Editing a minibinder against a NolW-like domain

The starting design was a 67-residue minibinder whose two helices and connecting loop lay against a NolW-like domain-containing protein from Pseudomonadota.

Target: MKRLFLPVLLLLPLSSQAAETVTITAEQWARPRTAEAVLAFPGLGPLLEEFERAPDSRIVIRHGGDDEAVLWVEELRSWLVALGVPAARIRLQADLATAEHVLLDARARGSEP

Starting design: SKREEKLKEVEEILKNIAEDVKKWFAEGKYKPVIRMEDGRIFSEEDMLKILAEERKRHEEVVKERFQ

Computed backbone of the complex, before any changes:
Amino acid sequence: MKRLFLPVLLLLPLSSQAAETVTITAEQWARPRTAEAVLAFPGLGPLLEEFERAPDSRIVIRHGGDDEAVLWVEELRSWLVALGVPAARIRLQADLATAEHVLLDARARGSEP
Amino acid sequence: SKREEKLKEVEEILKNIAEDVKKWFAEGKYKPVIRMEDGRIFSEEDMLKILAEERKRHEEVVKERFQ
């Protein structure tokens, strides 16, 4: 059974996912939002370039679970899809304990929860 | 109500996104992450269709979370 060998292999990909994490803070998000401003968030441009180069990847957006954090990331998601990111390749995860920022990374489809 | 206020906000948010992205396309400054399954370029018509679907999703989230 693959459980004897595959669990070790699954642990190895996790280290590469942390290298490209983008943080958007509540303070950054509070500024006026335009297509230019969204694309100028630090690290987002390089993240989207990596995403484009890896057609089997998804953008994973991690956020807080409160209602305002959910609305925040729904808007962020809408900016991304309006700019050409396929909706099916964006995943939202309400797994942060804070509403003071959100995290984005690009993950291979088989490695997200 | 709070739900009604948030639904109005969703409508304004998506209208603003559509208007601003149209302006961005018209100015020729856009370097999109473009995924077209058939190889064609992501267009304003594509964007508007997708935002109509996004509006439905947003409204369901608001209805679920706000009274």

Both binder helices ran along the target helix that stretches from acidic D67 and E68 to hydrophobic W79, A82 and L83. The binder's loop reached around that hydrophobic end, toward the target's G84 and P86.

All structures and binding changes here came from a computational model, and none was measured. Each mutant was built on the reference, meaning the best design up to that point, and compared with it. Edits always refer to binder residues and came in pairs, so neither could be judged alone.

The first mutant was L51→H + V61→D, in the second helix, where L51 rested on target A82 and V61 on target E74. The predicted effect on affinity was severely detrimental. The model could not place the binder reliably, leaving no contacts to interpret. Plausibly, histidine suited the nonpolar patch poorly, or aspartate was repelled by E74.

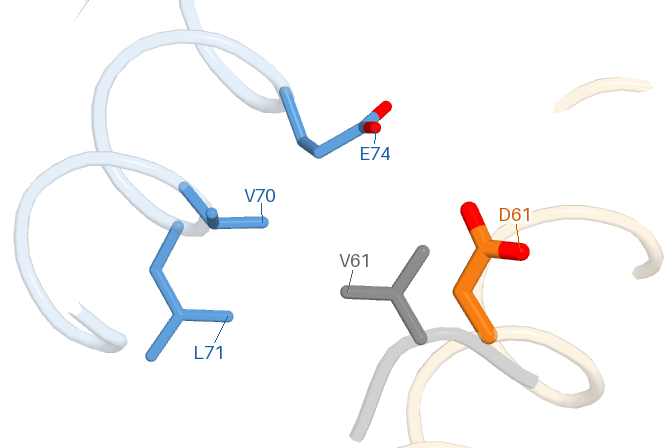
V61→D near target V70, L71 and E74, with the old side chain gray, the new one orange and target residues blue. In every panel, a dashed line is a polar contact in that particular model; only those that persist from model to model count as bonds in the text.

In K6→R + H58→M, the first-helix lysine had formed a salt bridge with target E68 and leaned on L71, while the histidine had hydrogen-bonded to target S78 and the E74 backbone. The predicted affinity trailed that of the reference. R6 kept the charge but lost the bridge and only grazed target L71. M58 touched target E74 without the hydrogen bonds. Either loss of polar pairing could have contributed.

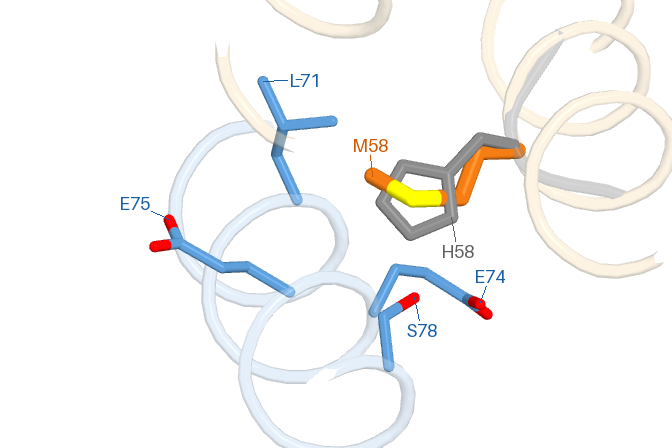
H58→M beside target L71, E74, E75 and S78.

I17→M + R65→N changed a first-helix residue lying against target S78 and W79, and a second-helix arginine that bridged to target D67, touched V70 and hydrogen-bonded to the G65 backbone. The model suggested lower affinity than before. M17 kept the same partners, but N65 only brushed target D67 and V70. Short, neutral asparagine probably lacked the reach and charge for this acidic end.

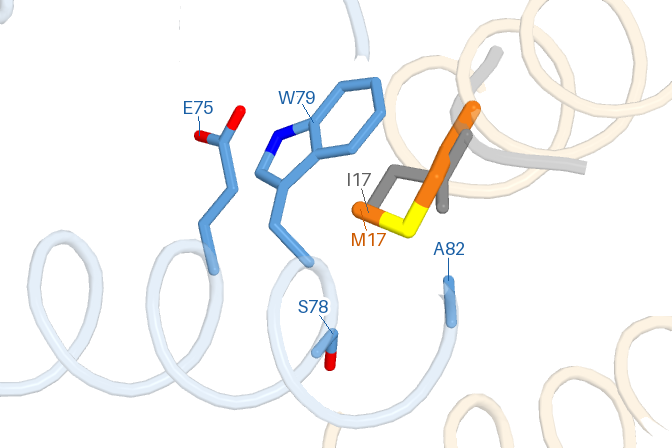
I17→M with target E75, S78, W79 and A82.

Next came V21→E + H58→I. The first-helix valine sat among target W79, A82 and L83, and the histidine bonded to target E74 and S78. The expected effect was strongly detrimental. E21 retained only target A82, I58 lay against target E74 without hydrogen bonding, and the binder's E54 lost its bond to target S78. Placing a charge in a hydrophobic patch was a likely cost.

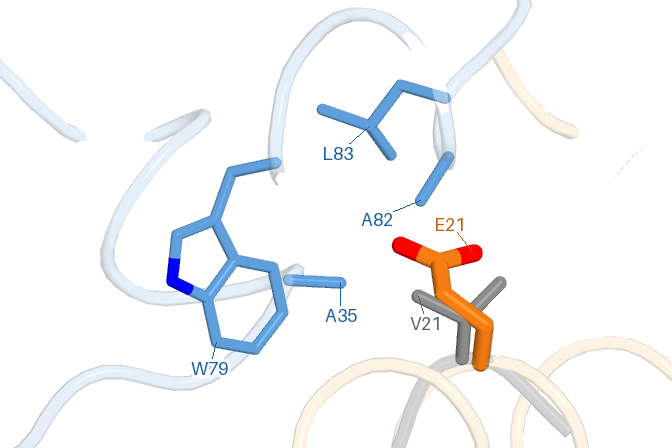
V21→E facing target A35, W79, A82 and L83.

V21→Y + I34→R replaced the same valine and a loop residue that skimmed target E52 and G84. The computed affinity roughly equaled that of the reference. Y21 hardly met target A82 and R34 found no lasting partner, while the binder's M47 picked up target V81. The valine's contacts therefore seemed dispensable, at least with an uncharged replacement.

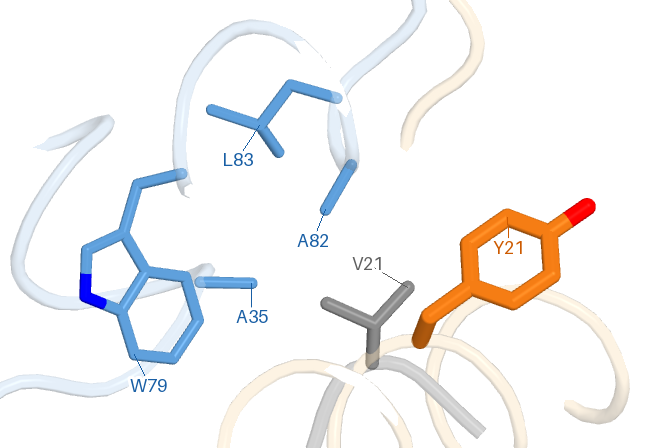
V21→Y near target A35, W79, A82 and L83.

P32→A + F42→Y altered the loop, where P32 lightly touched target L83 and F42 covered target A82, L83 and G84. The model left affinity about where it was. Neither new residue held a contact, although the binder's W24 gained target L83 and its H58 gained target E75. Either those gains compensated or the phenylalanine had contributed little.

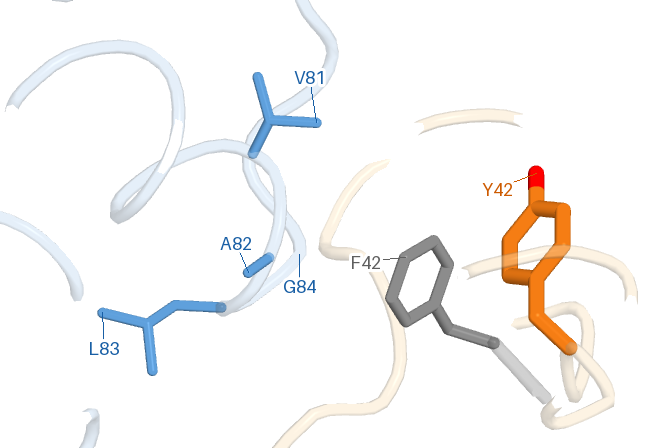
F42→Y alongside target V81, A82, L83 and G84.

In W24→Q + I34→S, the first-helix tryptophan had lain across target A35, E36 and L39, and the isoleucine had been at the fringe of target E52 and G84. The predicted effect was beneficial, and this mutant became the reference. Q24 kept only a faint contact with target A35. S34 met target P86 and formed a backbone-to-backbone hydrogen bond with G84, while the binder's V33 made another with target L83. Shedding bulk at one or both positions may have let the loop settle close enough to pair main chains.

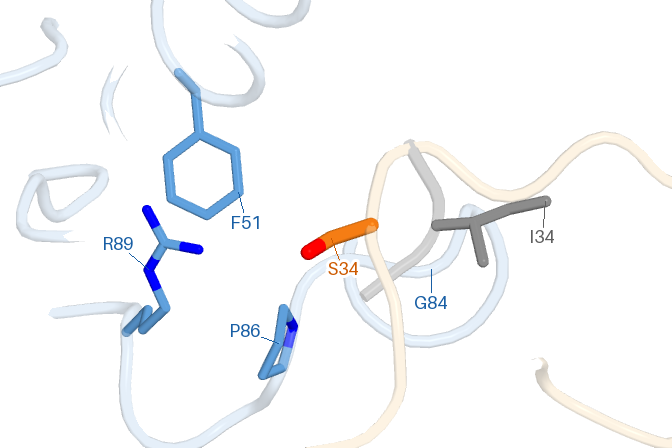
I34→S with target F51, G84, P86 and R89.

L51→V + F66→L changed the leucine over target A82 and the phenylalanine near the binder's tail, which lay against target D67 and L71. The modelled affinity fell short of the reference's. V51 scarcely reached target A82, and L66 kept target D67 but lost L71. Both replacements were hydrophobic, so insufficient reach seemed the likelier explanation.

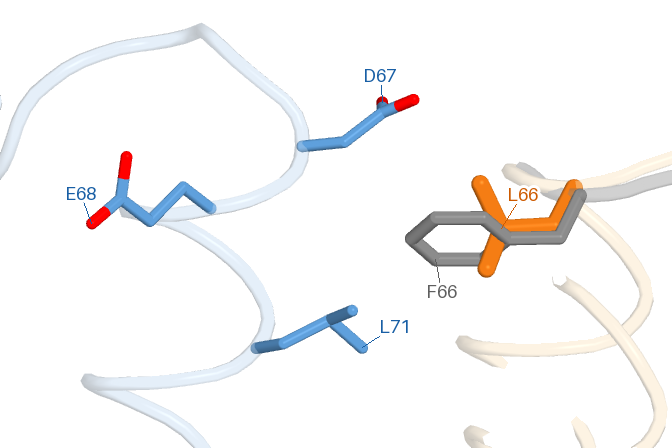
F66→L next to target D67, E68 and L71.

L14→Y + F42→P replaced a first-helix leucine that just grazed target S78 and the loop phenylalanine, which by then rested only on target G84. The model suggested higher affinity than before, and both edits were carried forward. Y14 lay against target S78 and hydrogen-bonded to it, while P42 made no persistent contact. Tyrosine's length and hydroxyl probably suited the serine, though proline might also have helped by stiffening the loop.

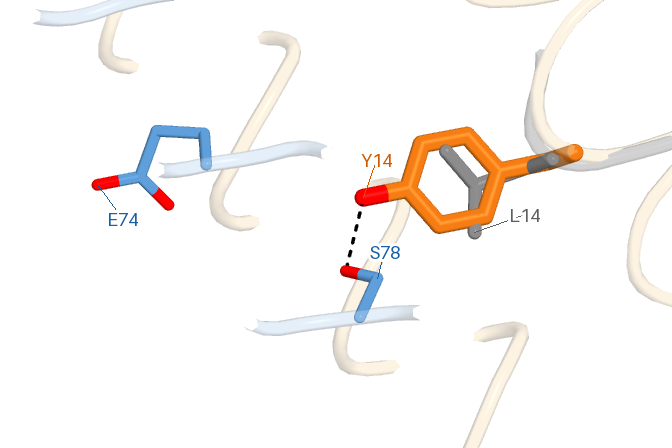
L14→Y beside target E74 and S78.

In I13→L + K31→Y, the first-helix isoleucine had rested on target E75 and the loop lysine had brushed target L83. The computed effect on affinity was detrimental. Both replacements made much the same contacts, though the binder's E54 lost its hydrogen bond to target S78. Beyond that, the contacts did not explain the drop.

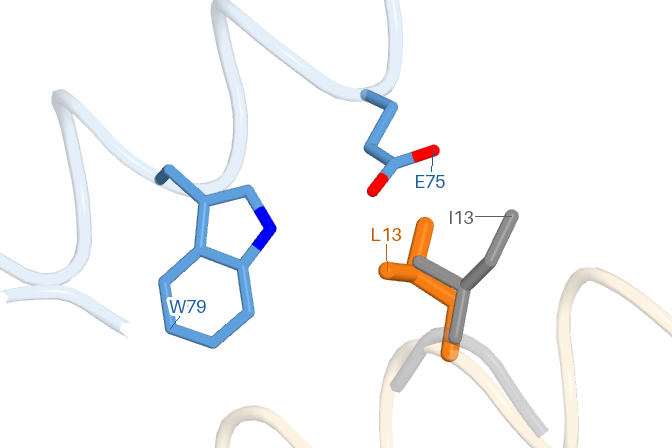
I13→L near target E75 and W79.

S34→Y + F66→Y put tyrosines in place of the serine at target G84 and P86 and the phenylalanine at target D67 and L71. The predicted affinity lagged behind the reference's. Yet Y34 kept its backbone bond and added packing against target G84, and Y66 kept its partners and gained a hydrogen bond to target E68. The contacts offered no reason for the decline.

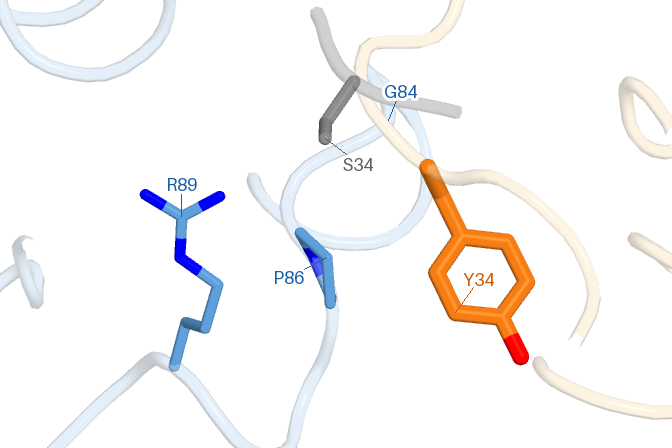
S34→Y with target G84, P86 and R89.

I17→V + P32→F changed the isoleucine against target S78 and W79 and the proline at the edge of target L83 and G84. The model put affinity far lower than before. V17 reached only target W79, and F32 made slight contact with target L83. The binder's Y14 and E54 both lost their hydrogen bonds to target S78, and its V33 lost its packing against target L83. The shorter valine may have loosened the fit around S78, or the bulky ring may have disturbed the loop.

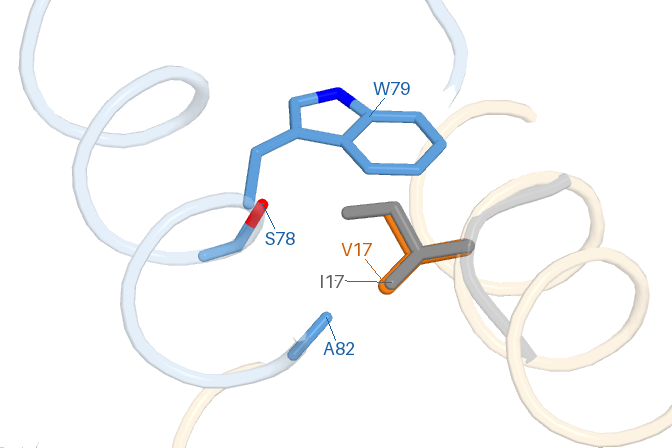
I17→V facing target S78, W79 and A82.

In D20→S + H58→M, the first-helix aspartate had touched target W79 and bonded to the A35 backbone, while the histidine by then simply rested on target E74 and E75. Essentially no effect on affinity was expected, and the reference stayed. S20 reproduced the aspartate's contacts, and M58 lay against target L71 and E74. Position 20 apparently needed no charge. The tolerance of methionine also cast suspicion on K6→R in the earlier pairing, though the background had changed.

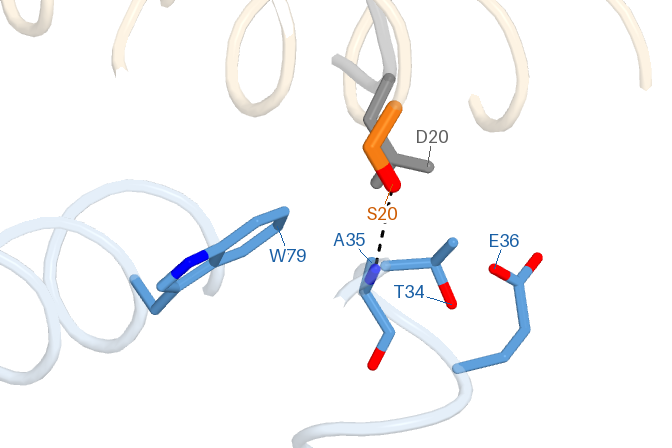
D20→S with target T34, A35, E36 and W79.

K6→E + V62→N replaced the lysine paired with target E68 and a second-helix valine that skimmed target L71. The modelled affinity was below that of the reference. E6 had no stable contact, N62 remained marginal, and the binder's R65 lost its packing against target D67. Reversing the charge probably turned attraction to this acidic region into repulsion.

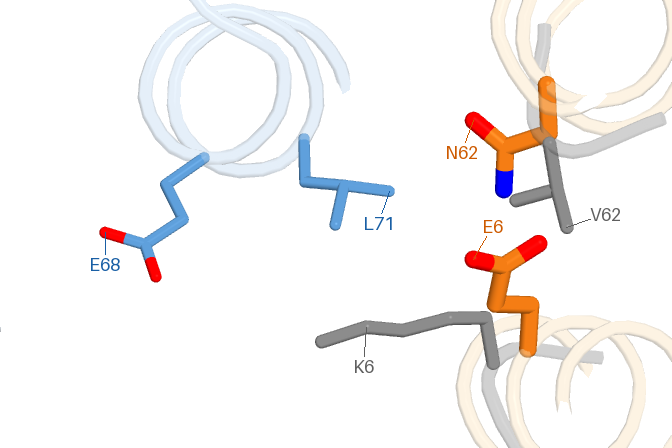
K6→E + V62→N near target E68 and L71.

K6→W + R57→Y swapped in aromatics for that lysine and for a second-helix arginine, which bridged to target E74 while lying against like-charged R77. The model indicated weaker binding than before. W6 touched target D67 and L71, and Y57 touched target R77, but both salt bridges were gone. The binder's F66 also lost target L71. Aromatic packing seemed a poor substitute for charge pairing here.

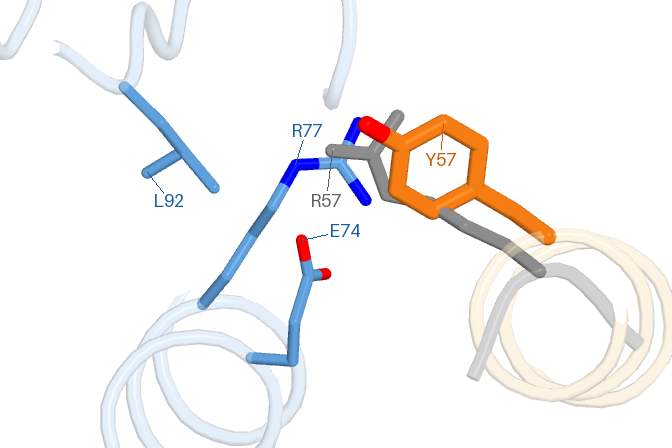
R57→Y beside target E74, R77 and L92.

I17→R + E54→D changed the isoleucine at target S78 and W79 and a second-helix glutamate that bridged to target R77, bonded to S78 and touched V81. The predicted effect was negligible, so neither edit was kept. R17 lay along target W79 and A82 and hydrogen-bonded to S78 and the E75 backbone. D54 kept the salt bridge and target V81, but neither it nor the binder's Y14 bonded to target S78. Arginine's new bonds may have offset those losses.

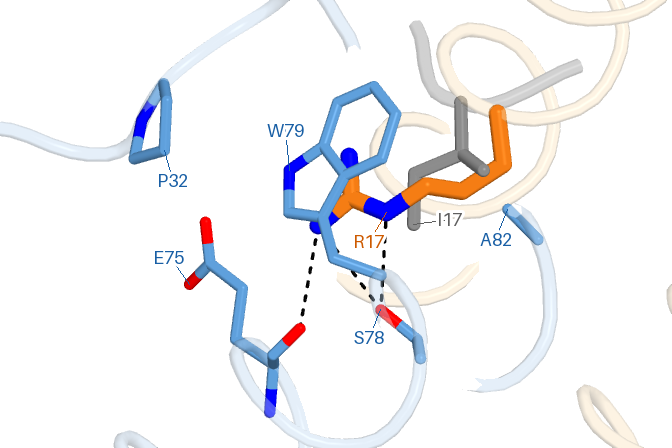
I17→R with target P32, E75, S78, W79 and A82.

E54→R + F66→K placed positive charges where the glutamate had paired with target R77 and the phenylalanine had covered target D67 and L71. The expected affinity trailed the reference's. R54 kept target S78 and V81 and bridged to E74, but it sat close to positive R77, and the binder's R57 lost its own bridge to target E74. K66 found no regular partner. Repulsion, competition for E74 and the missing ring could each have contributed.

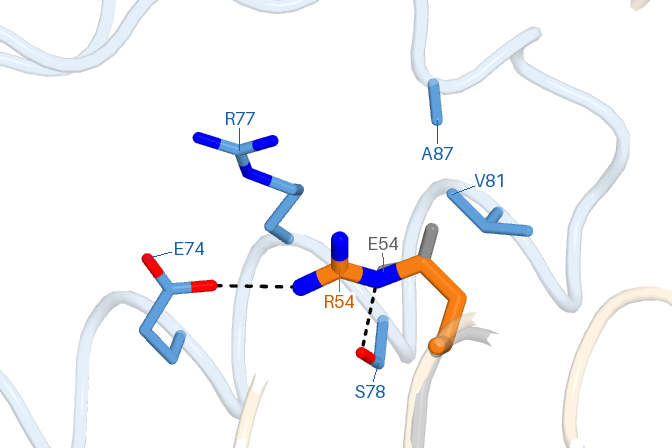
E54→R among target E74, R77, S78, V81 and A87.

The best design overall carried W24→Q + I34→S + L14→Y + F42→P. It had a confidently modelled interface and was predicted to bind far better than the start.

Final design: SKREEKLKEVEEIYKNIAEDVKKQFAEGKYKPVSRMEDGRIPSEEDMLKILAEERKRHEEVVKERFQ

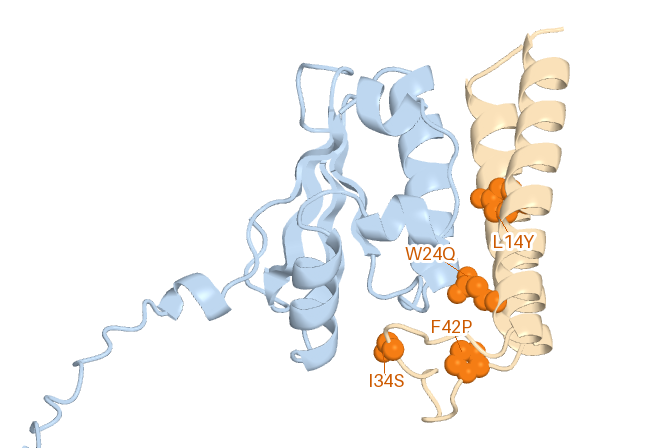
The whole final complex, with the target pale blue, the binder pale orange and side chains that differ from the start as orange spheres.

For this target, the predictions favored a binder loop whose V33 and S34 paired backbones with target L83 and G84, with the valine also nestled against target L48, F51 and V85. Along the target helix, they favored binder Y14 hydrogen-bonding to S78, I17 spanning S78 and W79, L51 reaching A82 and F66 covering L71. Charges were best matched locally, with binder K6 at target E68, R65 at D67, R57 at E74 and an acidic residue at 54 facing R77. Binder positions 20 and 58 were more forgiving, and 24 and 42 needed no aromatic ring.

With the caveat that edits came in pairs, the predictions argued against acidic residues at binder positions 6, 21 and 61, shorter side chains at 17, 51, 65 and 66, and a positive charge at 54. They also discouraged trading salt bridges for aromatic bulk, or assuming that extra contacts alone would make a better design.